# Sequence variants of a minibinder against RecX

The target is the regulatory protein RecX from *Dialister*, or possibly one domain of it: MAYYQNRTKKTERSCYEAALHLLKYRGQSEMEMRRKLKERNYGEKDIEDTLKKLMHYGYVDDESLAEDVFRSFRSRRCYGNNYILQKMKARGLPCPYRIPEEEERDNAFRVLAGRAKVMPSILKNYRKAAAFLLRRGFSSSVIHSALAEAGVEDEFPNW

The starting binder is an 80-residue minibinder: MSDTEELFKTMKKYIKEEPSESAARLVRVFERFEKEGKLNDDILEKILDKLEDFFDGYYSGLSGYSEEEIEELIEKIIKE

Predicted structure:
Amino acid sequence: MAYYQNRTKKTERSCYEAALHLLKYRGQSEMEMRRKLKERNYGEKDIEDTLKKLMHYGYVDDESLAEDVFRSFRSRRCYGNNYILQKMKARGLPCPYRIPEEEERDNAFRVLAGRAKVMPSILKNYRKAAAFLLRRGFSSSVIHSALAEAGVEDEFPNW
Amino acid sequence: MSDTEELFKTMKKYIKEEPSESAARLVRVFERFEKEGKLNDDILEKILDKLEDFFDGYYSGLSGYSEEEIEELIEKIIKE
Repeated sequence: MAYYQNRTKKTERSCYEAALHLLKYRGQSEMEMRRKLKERNYGEKDIEDTLKKLMHYGYVDDESLAEDVFRSFRSRRCYGNNYILQKMKARGLPCPYRIPEEEERDNAFRVLAGRAKVMPSILKNYRKAAAFLLRRGFSSSVIHSALAEAGVEDEFPNW
Repeated sequence: MSDTEELFKTMKKYIKEEPSESAARLVRVFERFEKEGKLNDDILEKILDKLEDFFDGYYSGLSGYSEEEIEELIEKIIKE
């Protein structure tokens, strides 16, 4: 029975072999690796020994991964700093990086202009435009600047 | 005009002026979902947020997708 005991192969792997298998598909933070190995019922001592090896050989390196993950988000030119910070925090990664405010504002203007191509009315509704940019993680000052540049009138100036 | 009506008007204008098979497939899927009562402004915002990379010339991001595959993708987005 070829399908029989696929779980058995997985549970028969050493903790280190399981970790290497997980790394085959993408980089893992220390937090992510620990969580996934615990979910596979490996003991805490085996997990700690495995993580020590992985970090010694550089297979798990949160600082290097964080730089790569941040660079990947930044390269898409469509997110604010708050979005990137929240996504990296969810992965247990440090985020000492920031998109400069001028670049963050350019990103906000770009994504707003893109949305306006299919929904021109967004440029006439400050609340809708601001909410859209807020979901993309732009700061309040960046949002205000981008909307002003796009000519979106603030119907509620005390916001 | 609702966001759904505005989207359809704008996308149909783009198809007429600069034809794209990806855009045409997407419009047909949205029209079907609208007829089935599956679209409203809130659902449309969710779909657009998830498909952001496919607009502004991004219909090429769907160029390898059949109409049925686009429909399945959008249903997953609607269901979360």

The site on RecX is mostly helical and rich in positive charge, presenting R76, R115, K117, K128, R135 and R136. Among these lie the nonpolar V111, V118, M119, P120 and F132, and the tyrosines Y79 and Y83. Helix 1 of the starting binder rests along the target stretch from K117 to S121, while helix 3 faces the arginines with its acidic residues E45, D49, E52 and D53.

All structures and binding effects described here are computed predictions, with no experimental measurement behind them. Each variant is compared with the parent sequence, meaning the best design up to that point.

## 1. D56G

D56G, in a binder loop, is predicted to be very helpful and becomes part of the parent sequence. The aspartate has no stable contact with RecX, and the glycine only grazes target R76. Elsewhere, binder Y58 comes to rest against target R115, while binder E45 loses its salt bridge to that arginine. Glycine allows backbone conformations that other residues disfavor, so the benefit may come from letting the loop bring Y58 into place.

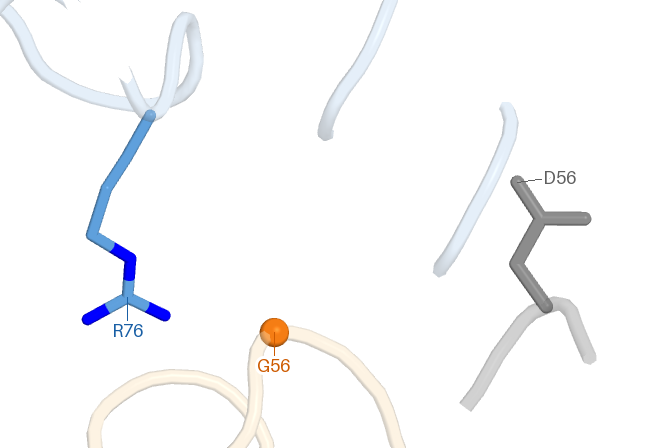
D56G beside target R76, with the old side chain in gray, the new residue in orange and the target in blue. These views use one predicted model apiece and draw its polar contacts as dashes; the discussion ignores those that don't recur across predictions.

## 2. D53K

The helix 3 mutation D53K is predicted to be severely harmful and is dropped. In the parent sequence, D53 hydrogen-bonds to target Y79 and Y83 and, through its backbone, to R76. The variant cannot be placed reliably on RecX, so its contacts are unknown. Repulsion between lysine and the nearby target arginines is a plausible cause.

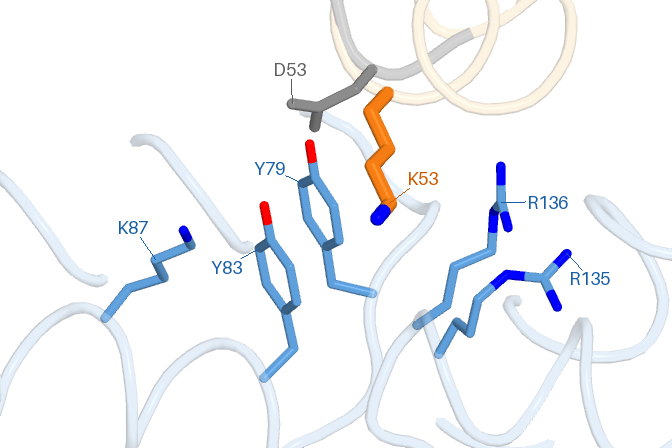
D53K with target Y79, Y83, K87, R135 and R136.

## 3. E6A+E52D

Together, E6A+E52D are predicted to be harmful, and neither is kept. Binder E6 in helix 1 lies against target M119, P120 and S121 and hydrogen-bonds to the serine, whereas alanine reaches only P120. Binder D3 takes over the bonding to S121. In helix 3, the shorter D52 retains the salt bridges to target R115 and R136 but loses the backbone hydrogen bond to R76. Either shortened side chain could be responsible.

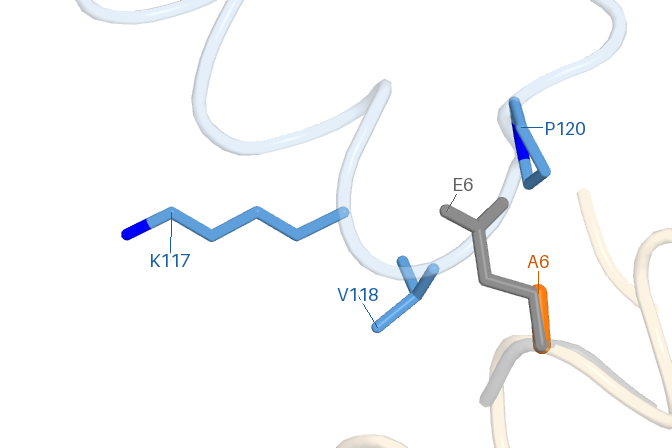
E6A with target K117, V118 and P120.

## 4. D49G+D53I

D49G+D53I, both in helix 3, is predicted to be very harmful, so the parent sequence stands. Binder D49 forms salt bridges with target R115 and R135, but glycine only brushes R115 and R136. I53 exchanges the aspartate's hydrogen bonds for packing against target R76, C78 and Y79. Removing negative charge from this basic site is probably costly, and glycine may also weaken the helix, but the mutations' effects cannot be separated.

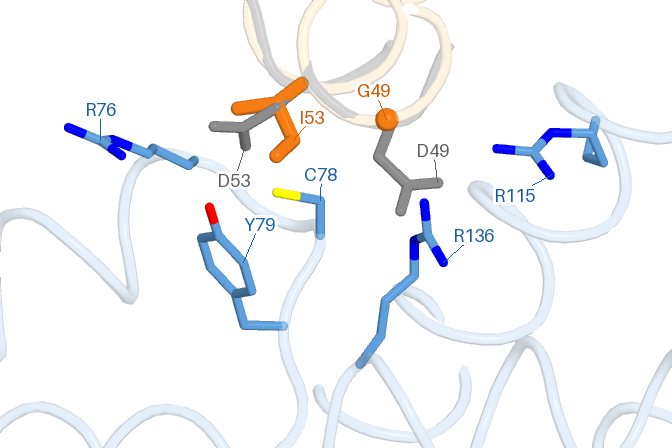
D49G+D53I with target R76, C78, Y79, R115 and R136.

## 5. D49Y

A single mutation, D49Y, is predicted to be strongly harmful and is discarded. The tyrosine hydrogen-bonds to target Y83 and leans on R136, but gives up the salt bridges to R115 and R135. Binder Y58 also stops packing against target R115. As with the previous variant, the result suggests that position 49 needs a compact acid to pair with these arginines.

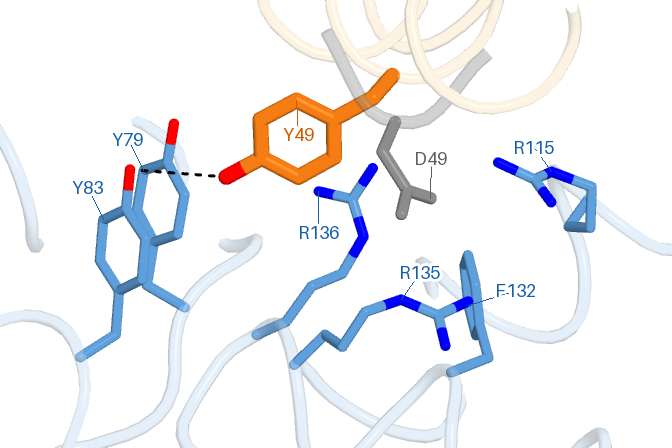
D49Y with target Y79, Y83, R115, F132, R135 and R136.

## 6. L7F

In helix 1, L7F is predicted to be helpful, and it joins D56G in the parent sequence. Leucine and phenylalanine each sit against target V118, and the variant adds a hydrogen bond from binder Y14 to the backbone of target K117. The broader ring may cover the valine better or settle the helix more favorably along the target.

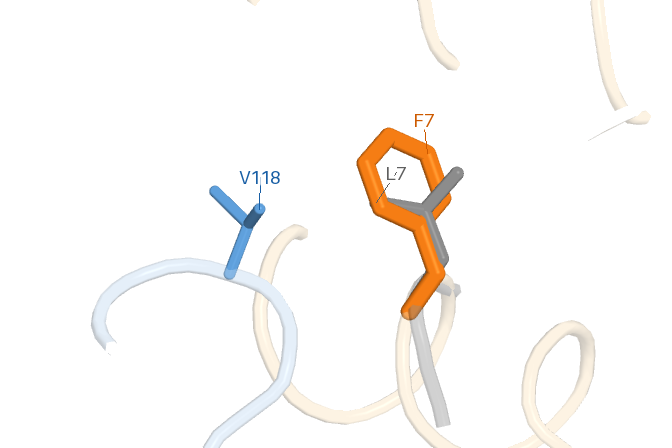
L7F beside target V118.

## 7. D53W+Y58E

The pair D53W+Y58E is predicted to be harmful and is not retained. In the current parent sequence, D53 has a backbone hydrogen bond to target R76, a hydrogen bond to Y79 and a salt bridge to R136. Tryptophan replaces these with packing against Y79. In the binder loop, Y58 hydrogen-bonds to target R115 and lies over R115 and V118, while glutamate finds no lasting partner. Either loss could matter, and an added acid evidently need not engage even a basic surface.

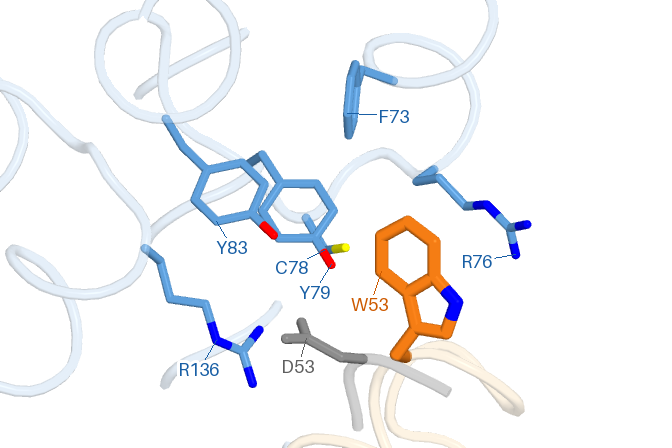
D53W with target F73, R76, C78, Y79, Y83 and R136.

## 8. F30L

F30L is predicted to be harmless, but offers no gain and is not carried forward. Position 30 belongs to binder helix 2, and neither side chain makes a persistent contact with RecX. A conservative exchange away from the interface would be expected to matter little, provided the fold tolerates it.

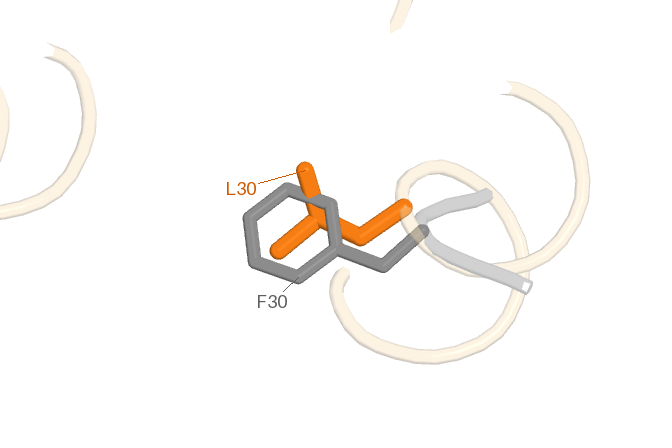
F30L, with no target residue near enough to be drawn.

## 9. D3S+Y14L

The helix 1 combination D3S+Y14L is predicted to be neutral, leaving the parent sequence unchanged. S3 stays against target M119 and replaces the salt bridge to K128 with a hydrogen bond. L14 loses the tyrosine's hydrogen bond to the backbone of target K117 and only skims K117 and V118. Unless the effects cancel, a neutral polar residue seems adequate at position 3, and the Y14 bond seems dispensable.

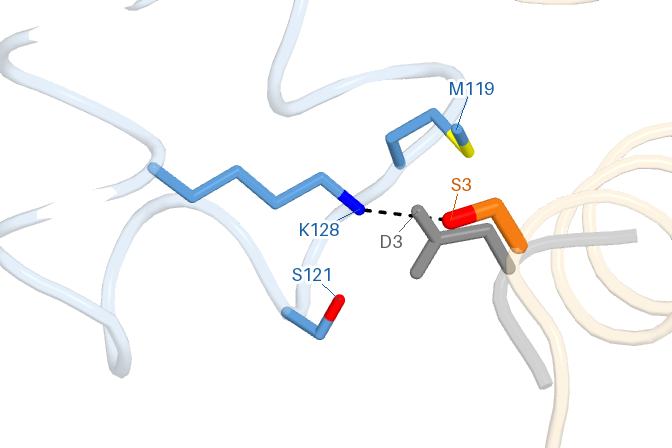
D3S with target M119, S121 and K128.

## 10. D53L

D53L is predicted to be harmless, and with no advantage gained the parent sequence keeps its aspartate. Leucine preserves the backbone hydrogen bond to target R76 and nestles against Y79 and Y83. This packing apparently makes up for the lost hydrogen bond to Y79 and salt bridge to R136, which implies that negative charge is not essential here.

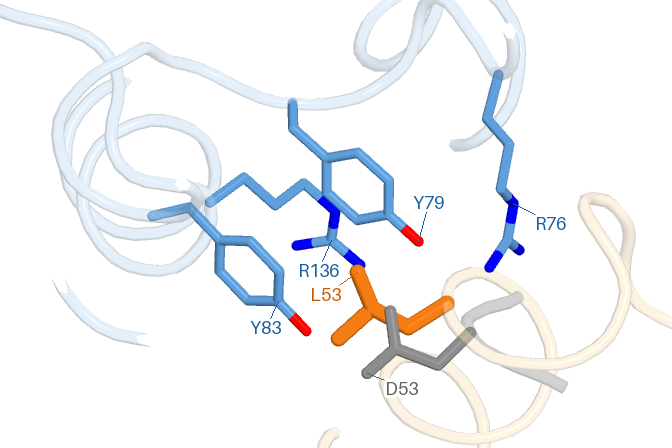
D53L with target R76, Y79, Y83 and R136.

## 11. L48W

L48W, in helix 3, is predicted to be highly harmful and is rejected. Leucine touches target R115, and tryptophan extends to V118 as well. Binder M11 and L44 gain contacts too, but binder Y58 loses its hydrogen bond to R115 and its packing against R115 and V118. The bulky indole probably displaces Y58, and the new contacts do not appear to compensate.

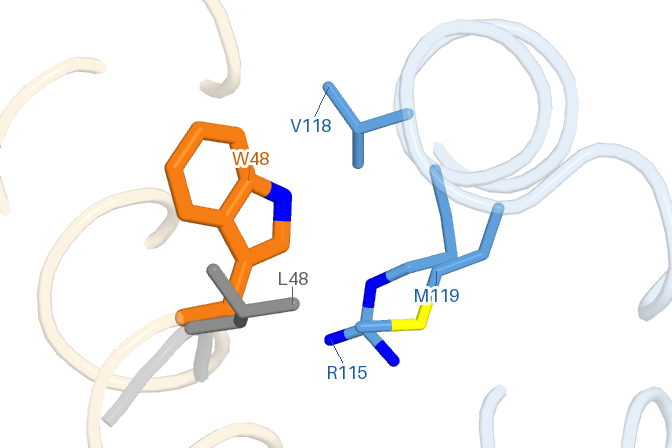
L48W with target R115, V118 and M119.

## 12. D3S+D53K

When combined, D3S+D53K are predicted to be harmful and are set aside. S3 again touches target M119 and hydrogen-bonds to K128. K53 holds only the backbone hydrogen bond to target R76, losing the links to Y79 and R136. Lysine is the likelier cause, since it was unfavorable alone in variant 2, whereas D3S was tolerated alongside Y14L.

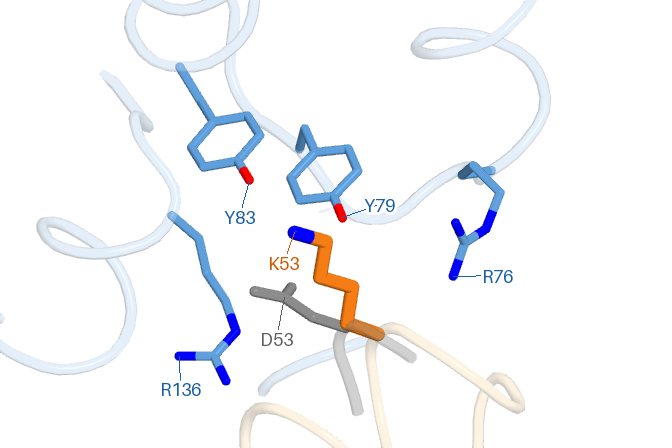
D53K with target R76, Y79, Y83 and R136.

## 13. D3V

The mutation D3V is predicted to be harmful, so D3 stays. Valine maintains the contact with target M119 but cannot bond to K128, which pairs with binder E45 instead. Set beside the serine in variant 9, this suggests that position 3 benefits from a polar group able to engage the lysine, whether charged or not.

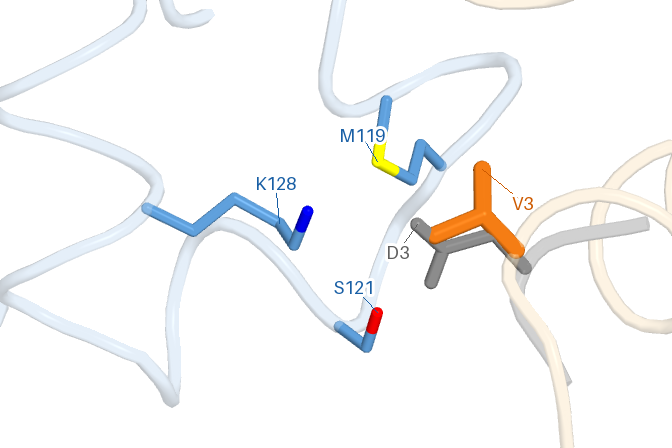
D3V with target M119, S121 and K128.

## 14. E52K

Reversing a helix 3 charge with E52K is predicted to be very harmful, and the variant is dropped. E52 has a salt bridge to target R136 and a backbone hydrogen bond to R76, while lysine makes only a glancing contact with G114. Binder D49 also loses its salt bridge to target R135, and binder D53 its backbone bond to R76. A positive charge among the arginines probably disturbs this whole stretch of helix.

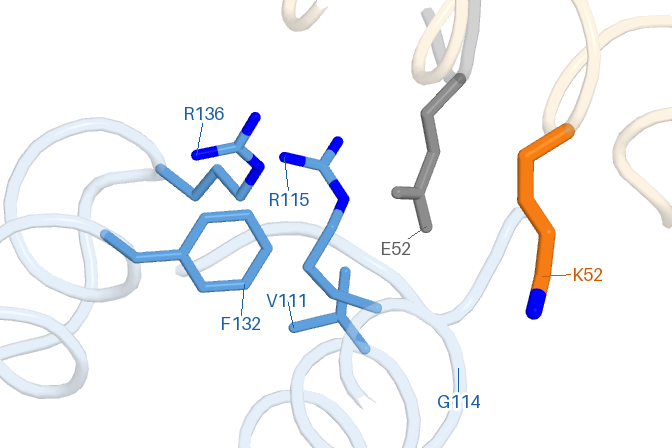
E52K with target V111, G114, R115, F132 and R136.

## 15. D53F

D53F is predicted to be harmful and is not adopted. Phenylalanine keeps the backbone hydrogen bond to target R76 and trades the aspartate's side-chain bonds for packing against Y79 and Y83. The tolerated leucine has the same partners, so the contacts do not explain the difference. The larger, rigid ring may simply fit less well.

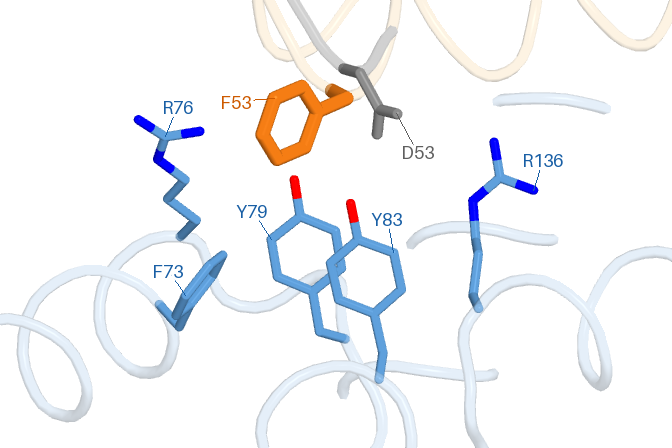
D53F with target F73, R76, Y79, Y83 and R136.

## 16. D53Y

At the same position, D53Y is predicted to be harmful, and the parent sequence remains. Tyrosine lies against target R76 and Y79 and retains the backbone hydrogen bond, but its hydroxyl does not restore the aspartate's bonds to Y79 or R136. This supports the inference that aromatic side chains suit position 53 poorly.

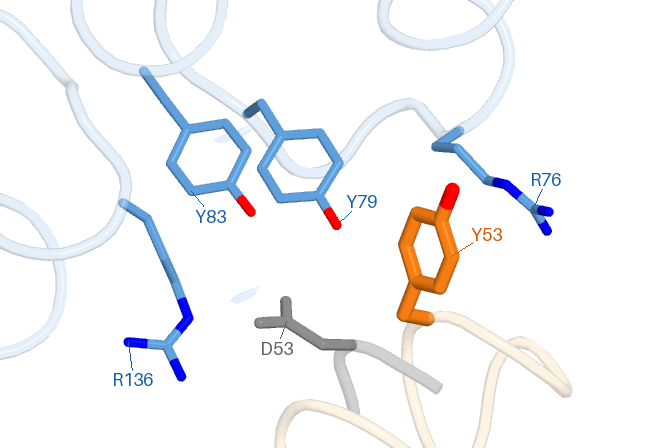
D53Y with target R76, Y79, Y83 and R136.

## 17. G56Y+Y58H

The loop variant G56Y+Y58H is predicted to be harmless overall, without replacing the parent sequence. Y56 rests on target R76, which glycine scarcely reaches, and its backbone hydrogen-bonds to R110. H58 leaves target R115 and V118 to bond with and pack against R110, while binder M11 and Y59 come against V118. The loop seems to find a comparable alternative arrangement, so G56 with Y58 is not the only workable pairing.

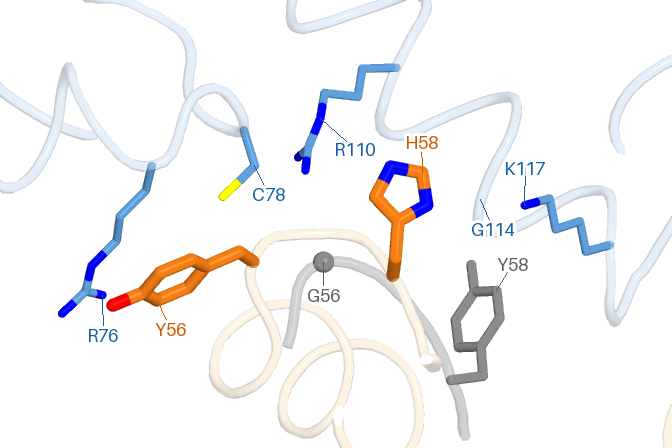
G56Y+Y58H with target R76, C78, R110, G114 and K117.

## 18. E52L+F54K

In helix 3, E52L+F54K is predicted to be helpful, and both mutations are carried forward. L52 gives up the salt bridge to target R136 but keeps the backbone hydrogen bond to R76 and fits against V111, F132 and R136. F54 has no regular target contact, and K54 only just reaches R76. The contacts suggest that leucine exploits a nonpolar patch among the arginines, although no variant isolates either mutation's contribution.

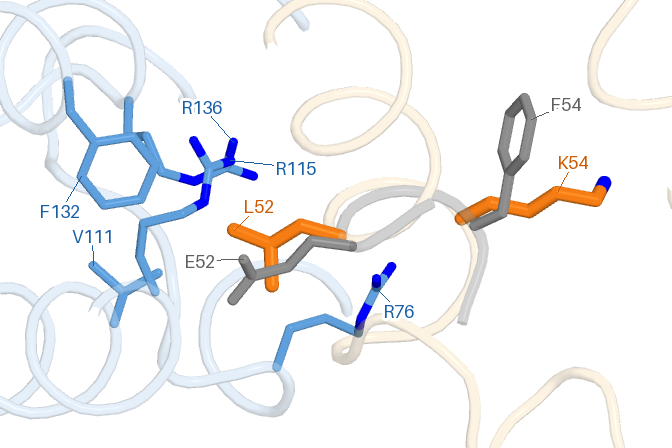
E52L+F54K with target R76, V111, R115, F132 and R136.

## The resulting design and the preferences of the site

The best design carries L7F+E52L+F54K+D56G. It is predicted to be far better than the starting binder, and its interface is modelled with confidence.

Its sequence is: MSDTEEFFKTMKKYIKEEPSESAARLVRVFERFEKEGKLNDDILEKILDKLLDKFGGYYSGLSGYSEEEIEELIEKIIKE

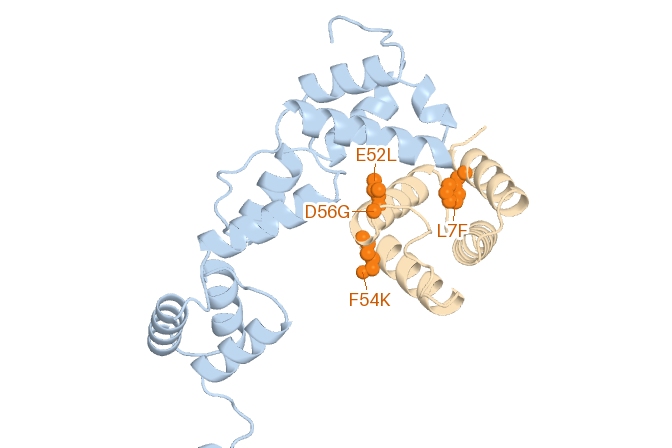
The whole final complex, with RecX in pale blue, the binder in pale orange and the side chains that differ from the start as orange spheres.

On binder helix 1, the predictions favor nonpolar cover for target V118, supplied by F7, T10 and M11, with phenylalanine preferred to leucine at position 7. Position 3 does best with a polar partner for target K128, rather than valine. E6 bonds to target S121 and is reasonably kept, though it was never changed alone, while Y14 appears replaceable.

On helix 3, they favor aspartate at position 49, paired with target R115 and R135. Position 52 does well with leucine against target V111 and F132, at least when accompanied by K54. Position 53 accepts aspartate or leucine beside target Y79. In the following loop, glycine is preferred to aspartate at position 56, with Y58 lying over target R115 and V118, although Y56 with H58 performs comparably.

The changes to avoid, according to the predictions, are lysine at binder position 52 or 53, aromatic rings at 53, loss of the acid at 49 and tryptophan at 48. Overall, this RecX site appears to favor well-placed acids for its basic residues and nonpolar side chains sized to fit the surfaces between them.